The target is an ANR family transcriptional regulator.

Target sequence: MKLPFKTNSELAAKEERKKNYQSAYVLWKKASKLTGKEINKHWCISRAEWCQKMHQEEVKLKTRKIYVPH

Starting nanobody (VHH), numbered sequentially along the chain: EVQLLESGGGEVQPGGSLRLSCAASGFTVSDRAMSWYRQAPGKQREWVSTIESSGSTKYAESVKGRFTISRDNAKNTLYLQMSSLRAEDTAVYYCAAIRLRPGSPYPSYYWGQGTLVTVKP

Predicted complex (target, then binder):
Amino acid sequence: MKLPFKTNSELAAKEERKKNYQSAYVLWKKASKLTGKEINKHWCISRAEWCQKMHQEEVKLKTRKIYVPH
Amino acid sequence: EVQLLESGGGEVQPGGSLRLSCAASGFTVSDRAMSWYRQAPGKQREWVSTIESSGSTKYAESVKGRFTISRDNAKNTLYLQMSSLRAEDTAVYYCAAIRLRPGSPYPSYYWGQGTLVTVKP
Repeated sequence: MKLPFKTNSELAAKEERKKNYQSAYVLWKKASKLTGKEINKHWCISRAEWCQKMHQEEVKLKTRKIYVPH
Repeated sequence: EVQLLESGGGEVQPGGSLRLSCAASGFTVSDRAMSWYRQAPGKQREWVSTIESSGSTKYAESVKGRFTISRDNAKNTLYLQMSSLRAEDTAVYYCAAIRLRPGSPYPSYYWGQGTLVTVKP
């Protein structure tokens, strides 16, 4: 009964709230392609970009923890 | 309080150039996606360009190669450099900022009041 856009944007938002940024990114990108409304499309694209940025920050923190300067 | 104030609109001849500005207050322009939209008389508001918080830029096909979106973080201002203007670019141009809501599935934006660009025949 749910529309494909709404289903995917709700899942993306849920993953984002959990800080599952790679999963949220994929779902936001999928949702952006499931709407004909420009405002919805560009909302999803911008959320995806934000999730990608947050994921990159998370990776940088993990790399920093591994580095042991002498 | 968030405010967006557009300026720089005016009348130009075809082939001319204009630079639109959007002064932001209440947030930092680099903290979120910022966009330009436009609305011609009797038409729906249409997307023109977005600069993402990362600095990545995107353009509507109708303006690619002619318009450049940018921002100046020191002045907290969004810009749209318009070149090779055509009659079909005549519209009220709006600045938009994405509202930051944690994990919201529904779009929400702040809008400016708009600035008129008229390309004379």

All structures here are computed, as is every judgment that a change strengthens, weakens or maintains binding; nothing is measured.

## Candidate 1: E52→K/Y106→F

Combining E52→K in the binder's CDR2 with Y106→F in CDR3 is predicted to be neutral. The starting design remains the reference, the best design so far and the basis for each new candidate.

E52 hydrogen-bonds to target S46 and packs against both S46 and E49, whereas lysine keeps only the E49 contact. Y106 grazes the target, while F106 makes a backbone hydrogen bond with target W43. Nearby, binder S53 gains a hydrogen bond to target E49, but binder K58 leaves target I45. These gains and losses may cancel.

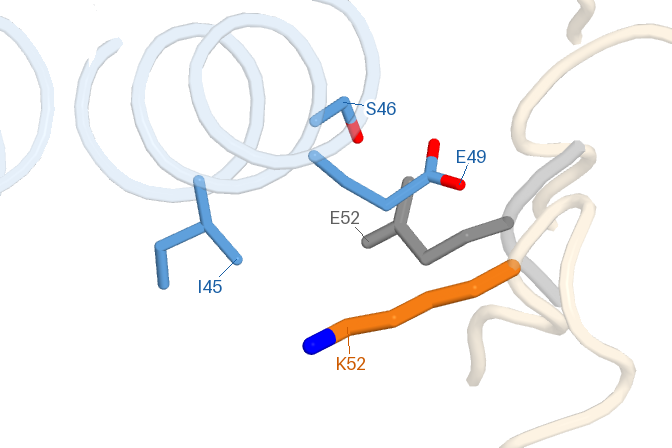
E52→K beside target I45, S46 and E49, with the old side chain gray, the new one orange and target residues blue. Dashes in these pictures mark polar contacts in a single prediction; only those that persist from model to model count as bonds in the text.

## Candidate 2: Y109→I

With Y109→I in CDR3, the design ranks lower. The tyrosine lies against target I39 and W43 and hydrogen-bonds to the W43 backbone. The variant cannot be placed reliably on the target, so its contacts are unknown. Isoleucine is shorter and branches at the β-carbon, next to the backbone, a shape that may fit this hydrophobic patch poorly.

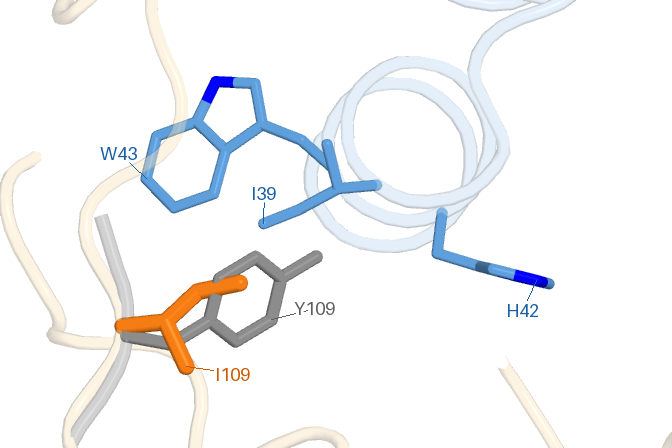
Y109→I with target I39, H42 and W43.

## Candidate 3: I98→V

The CDR3 change I98→V is predicted to be deleterious. I98 rests against target W43 and S46, and with valine no dependable binding arrangement emerges. Valine has similar chemistry but one less carbon, which suggests that the full reach of isoleucine matters here.

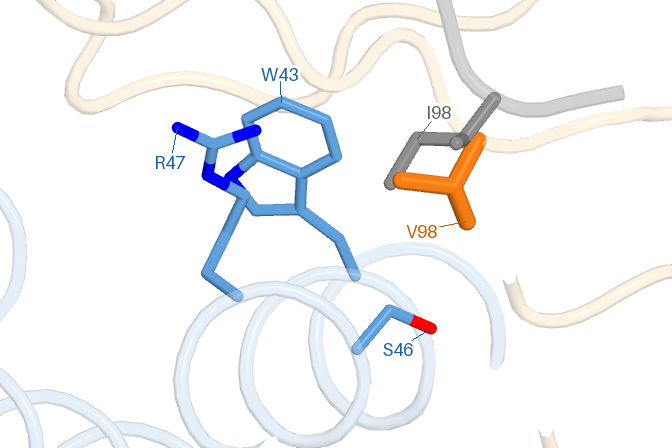
I98→V near target W43, S46 and R47.

## Candidate 4: Y106→R

Y106→R in CDR3 leaves predicted binding about the same. Tyrosine only skims target K6, E10 and W43, and arginine skims W43 alone. Although arginine can pair with glutamate, no salt bridge to target E10 appears. This side chain seems to contribute little in the reference.

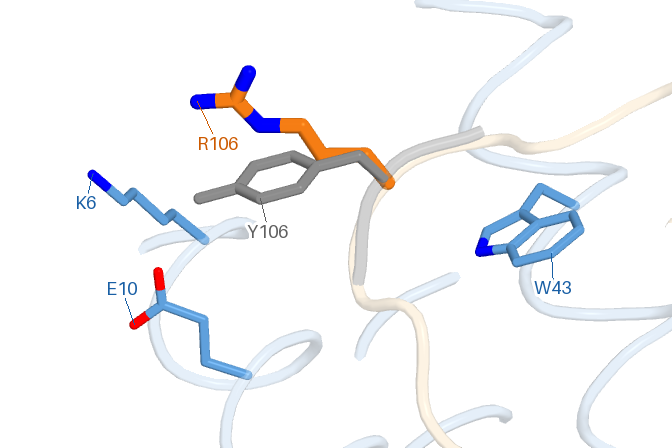
Y106→R alongside target K6, E10 and W43.

## Candidate 5: P105→L

P105→L, also in CDR3, gives a poorer predicted binder. The proline sits against S9, E10 and A13 on a target helix, whereas the leucine variant has no well-defined placement. Proline is compact and restricts the backbone, so leucine may fit the surface less well or alter the shape of the loop.

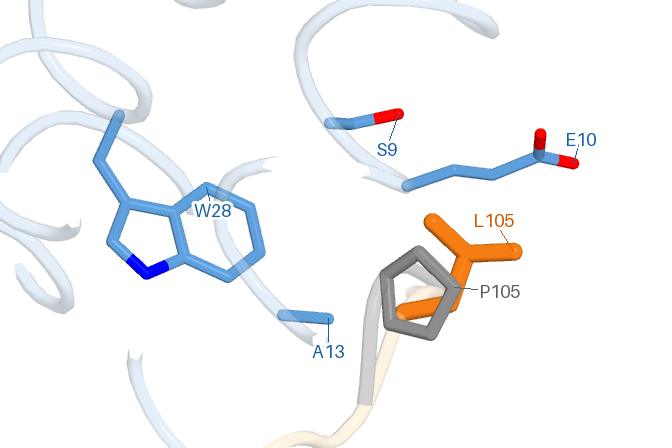
P105→L with target S9, E10, A13 and W28.

## Candidate 6: R99→K/Y106→W

The CDR3 pair R99→K/Y106→W ranks level with the reference and is not kept. Both original residues touch the target only lightly. K99 preserves the positive charge and forms a backbone hydrogen bond with target R47, while the larger ring of W106 packs against target K6. Added contacts evidently need not yield stronger predicted binding.

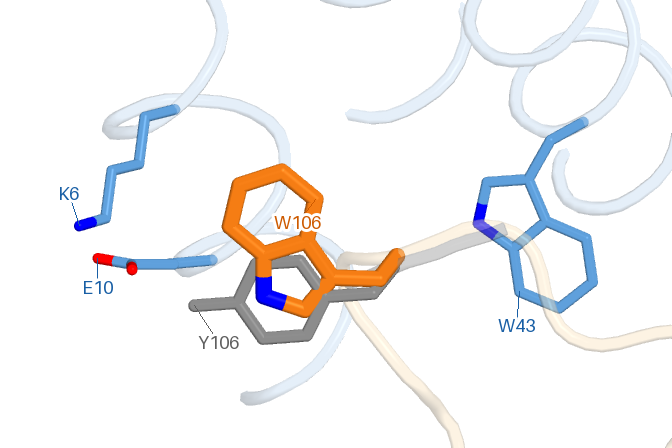
Y106→W beside target K6, E10 and W43.

## Candidate 7: S56→Y/I98→V

Predicted binding is weaker when S56→Y in CDR2 accompanies I98→V in CDR3. In the reference, S56 just brushes target E49, while I98 packs against target W43 and S46. The variant's position on the target is uncertain. Since I98→V alone also ranks lower, it could account for the result, and the effect of the tyrosine remains unresolved.

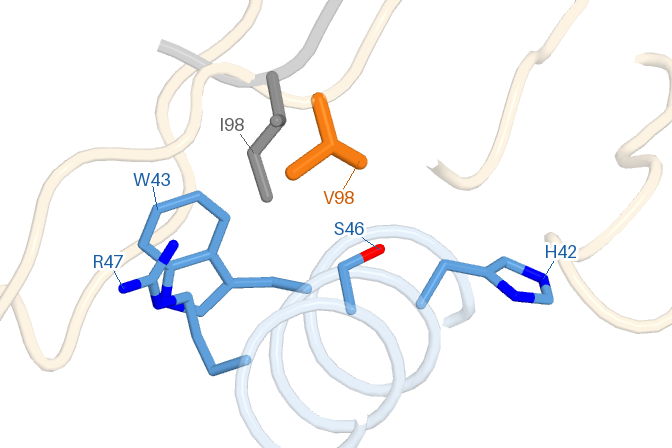
I98→V with target H42, W43, S46 and R47.

## Candidate 8: S56→E

The CDR2 change S56→E is predicted to be neutral. Serine's marginal contact with target E49 gives way to no persistent contact at all. A negative charge might be expected to repel E49, but the glutamate probably has room to point into solvent.

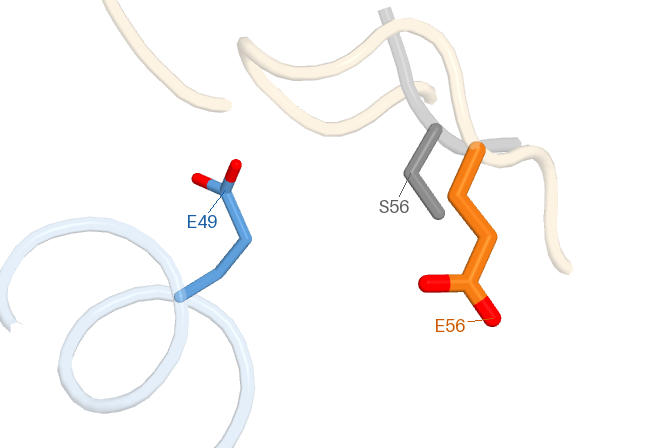
S56→E and target E49.

## Candidate 9: S104→G/P105→Y

Changing adjacent CDR3 residues, S104→G/P105→Y, has little effect on the ranking. Glycine, like serine, only grazes target A13, W28 and W43. Y105 keeps proline's packing with target S9 and E10, reaches K6 instead of A13, and adds a backbone hydrogen bond with S9. Binder G103 loses its bond to target E16.

Proline is therefore not indispensable at 105. A flat ring may suit this surface better than leucine does, or the flexible glycine may help the loop adjust.

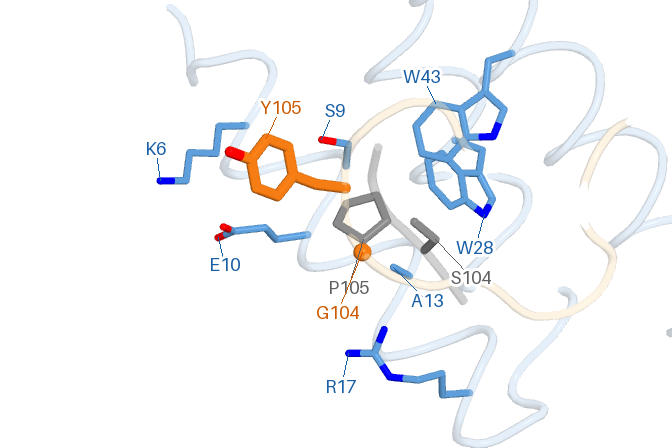
S104→G/P105→Y among target K6, S9, E10, A13, R17, W28 and W43.

## Candidate 10: Y109→V

Y109→V in CDR3 ranks worse than the reference. No reliable complex is obtained, so it is unclear what survives of tyrosine's contacts with target I39 and W43. Valine, like isoleucine, is β-branched, supporting the inference that this shape reaches the patch poorly.

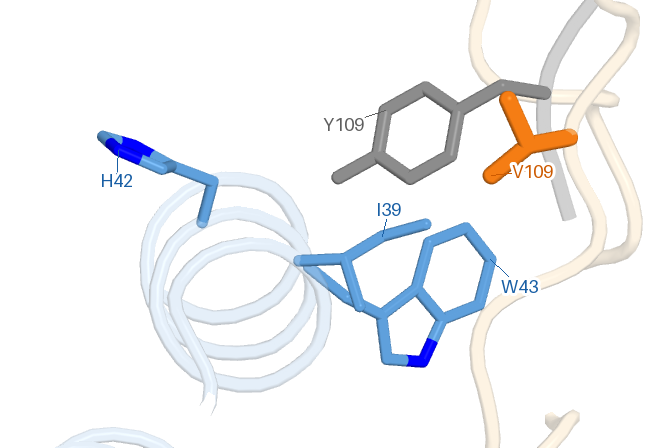
Y109→V near target I39, H42 and W43.

## Candidate 11: P102→R

Predicted binding is essentially unchanged by P102→R in CDR3, and the starting design is still the reference. Proline lightly touches target E16 and R17. Arginine does the same and also brushes target R47, without forming a salt bridge to E16. A surface of mixed charge may offer it no net advantage.

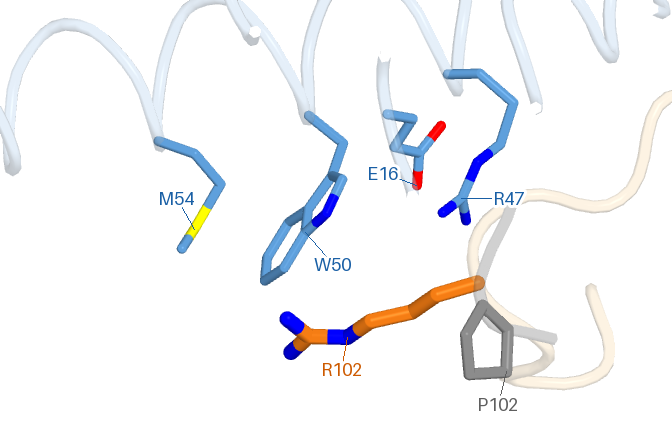
P102→R with target E16, R47, W50 and M54.

## Candidate 12: D31→E/S104→L

Together, D31→E in CDR1 and S104→L in CDR3 make a far better predicted binder, which becomes the reference. D31 has no lasting contact, whereas the longer E31 just reaches target K53. S104 only skims the target, whereas L104 packs against target W43. Binder Y106 also settles onto target K6 and E10, and binder P105 exchanges packing with target S9 for a backbone hydrogen bond. The bond between binder W47 and target E38 is lost.

Placing a nonpolar leucine against a tryptophan ring is a plausible source of the large gain. Neither change is tested alone, however, so the credit belongs to the pair.

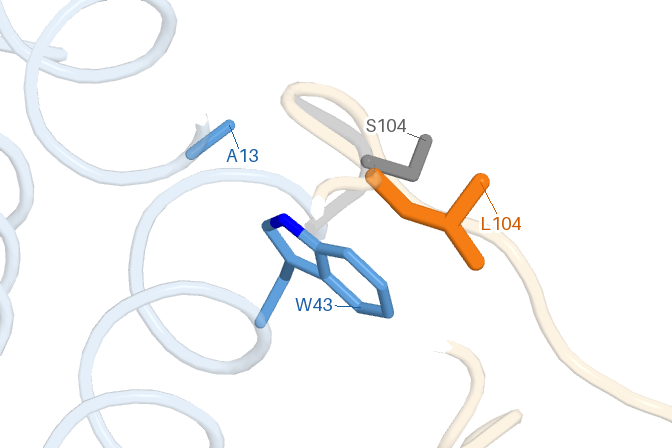
S104→L beside target A13 and W43.

## Candidate 13: R101→E/G103→F

Adding R101→E/G103→F in CDR3 is predicted to be deleterious, and both changes are dropped. R101 makes a backbone hydrogen bond with target R47, which E101 scarcely touches despite its complementary charge. G103 makes backbone hydrogen bonds with target E16 and R17; F103 keeps only the R17 bond and packs against that residue.

Some polar contacts appear elsewhere, but binder L104 loses its packing with target W43, as does binder P105 with target A13. The bulky ring, the charge reversal or both may displace the loop.

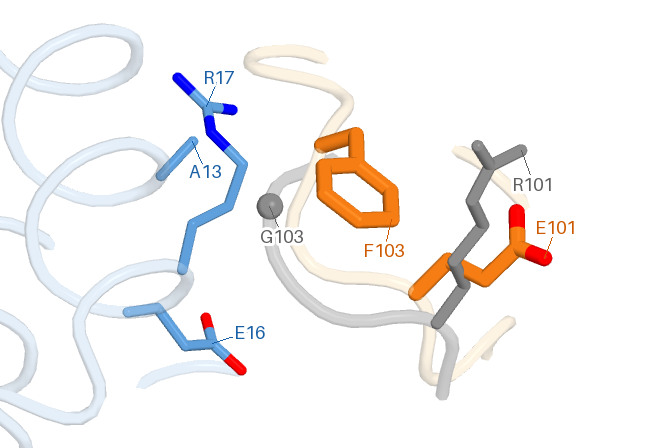
R101→E/G103→F with target A13, E16 and R17.

## Candidate 14: T50→V/P107→Q

With T50→V in CDR2 and P107→Q in CDR3, predicted binding is far weaker. T50 has only a glancing contact with target S46, but P107 nestles against target I39, N40 and W43. The variant cannot be positioned with confidence. Replacing a compact ring with a flexible, polar glutamine on this largely hydrophobic patch is the likelier cause, although valine may contribute.

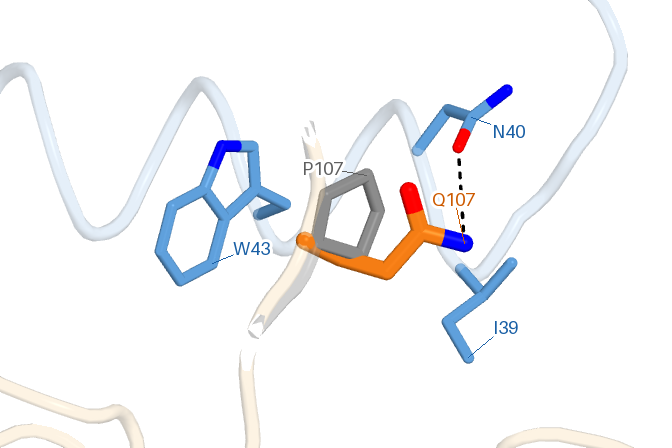
P107→Q near target I39, N40 and W43.

## Candidate 15: E52→L

The single CDR2 change E52→L ranks higher and is carried into the reference. E52 hydrogen-bonds to target S46, but also holds its negative charge close to target E49. Leucine gives up that bond and packs against target I45 and E49. Binder A33 now meets target S46 and binder S53 hydrogen-bonds to target E49, although binder W111 loses its packing with target I39.

The gain probably combines relief of repulsion with nonpolar packing. Removing the negative charge may not suffice, since lysine at 52, tested alongside Y106→F, brings no improvement.

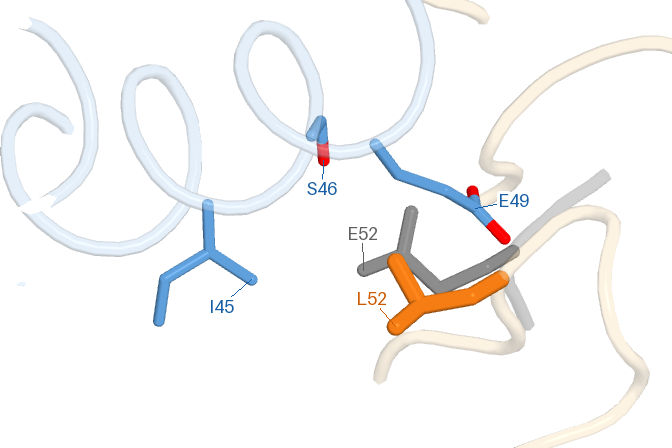
E52→L with target I45, S46 and E49.

## Candidate 16: G103→A/Y109→L

The CDR3 pair G103→A/Y109→L is predicted to be beneficial, and both changes are kept. A103 retains the backbone hydrogen bond with target R17 and packs against E16 instead of bonding to it. L109, like tyrosine, covers target I39 and W43. Binder L100 and L104 gain backbone hydrogen bonds with target R47 and W43, respectively, while losses include the bond from binder R101 to target R47.

Alanine may add packing without crowding the loop. Leucine branches farther from the backbone than isoleucine or valine, which may explain why it is tolerated at 109. Those variants are built on the starting design, however, and neither of the present changes is tested alone.

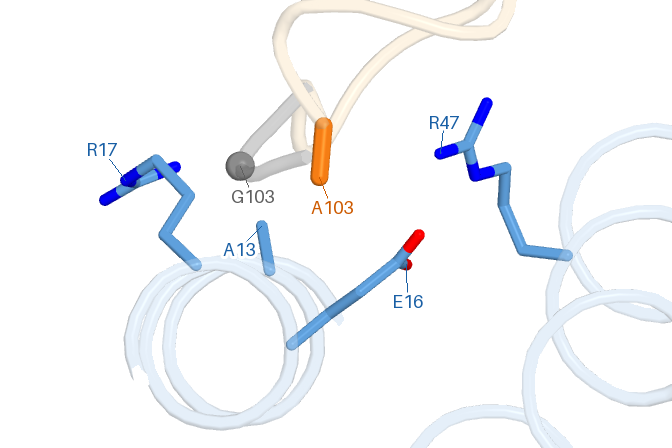
G103→A beside target A13, E16, R17 and R47.

## The resulting design

Candidate 16 is the best overall. It carries D31→E/E52→L/G103→A/S104→L/Y109→L, ranks far higher than the starting design, and has a confidently predicted interface.

Final sequence: EVQLLESGGGEVQPGGSLRLSCAASGFTVSERAMSWYRQAPGKQREWVSTILSSGSTKYAESVKGRFTISRDNAKNTLYLQMSSLRAEDTAVYYCAAIRLRPALPYPSLYWGQGTLVTVKP

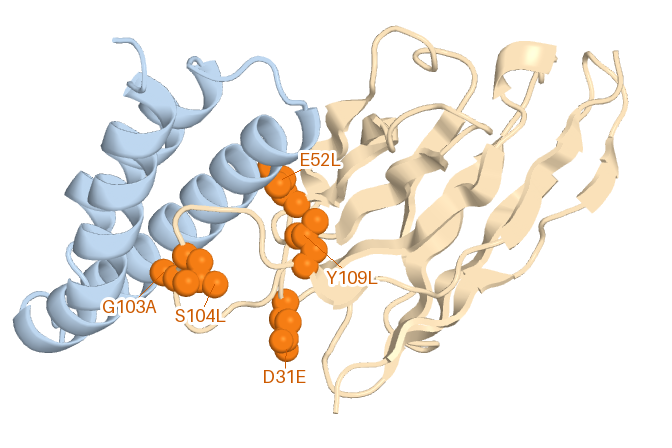
The whole final complex, with the target pale blue, the binder pale orange and side chains that differ from the start as orange spheres.

## What the predictions favor

The predictions favor a binder whose CDR3 covers target I39 and W43 with nonpolar side chains: isoleucine at 98, proline at 107, and leucine or tyrosine at 109. Leucine at 104 is favored together with glutamate at 31. The binder's framework extends this surface, with Y37 and W111 against target I39, and W47 against target E38 and H42.

Along the target helix from S9 to R17, the preferred binder has a small residue at 103 and proline at 105, although tyrosine at 105 is tolerated beside glycine at 104. Near target E49, it has an uncharged leucine at 52, with S53 and S54 supplying hydrogen bonds. Binder positions 56, 102 and 106 accept other side chains without evident gain.

The predictions argue against shortening binder I98, placing β-branched residues at 109 or putting leucine at 105. R101→E/G103→F and especially T50→V/P107→Q are also disfavored, although that evidence applies to each pair as a whole.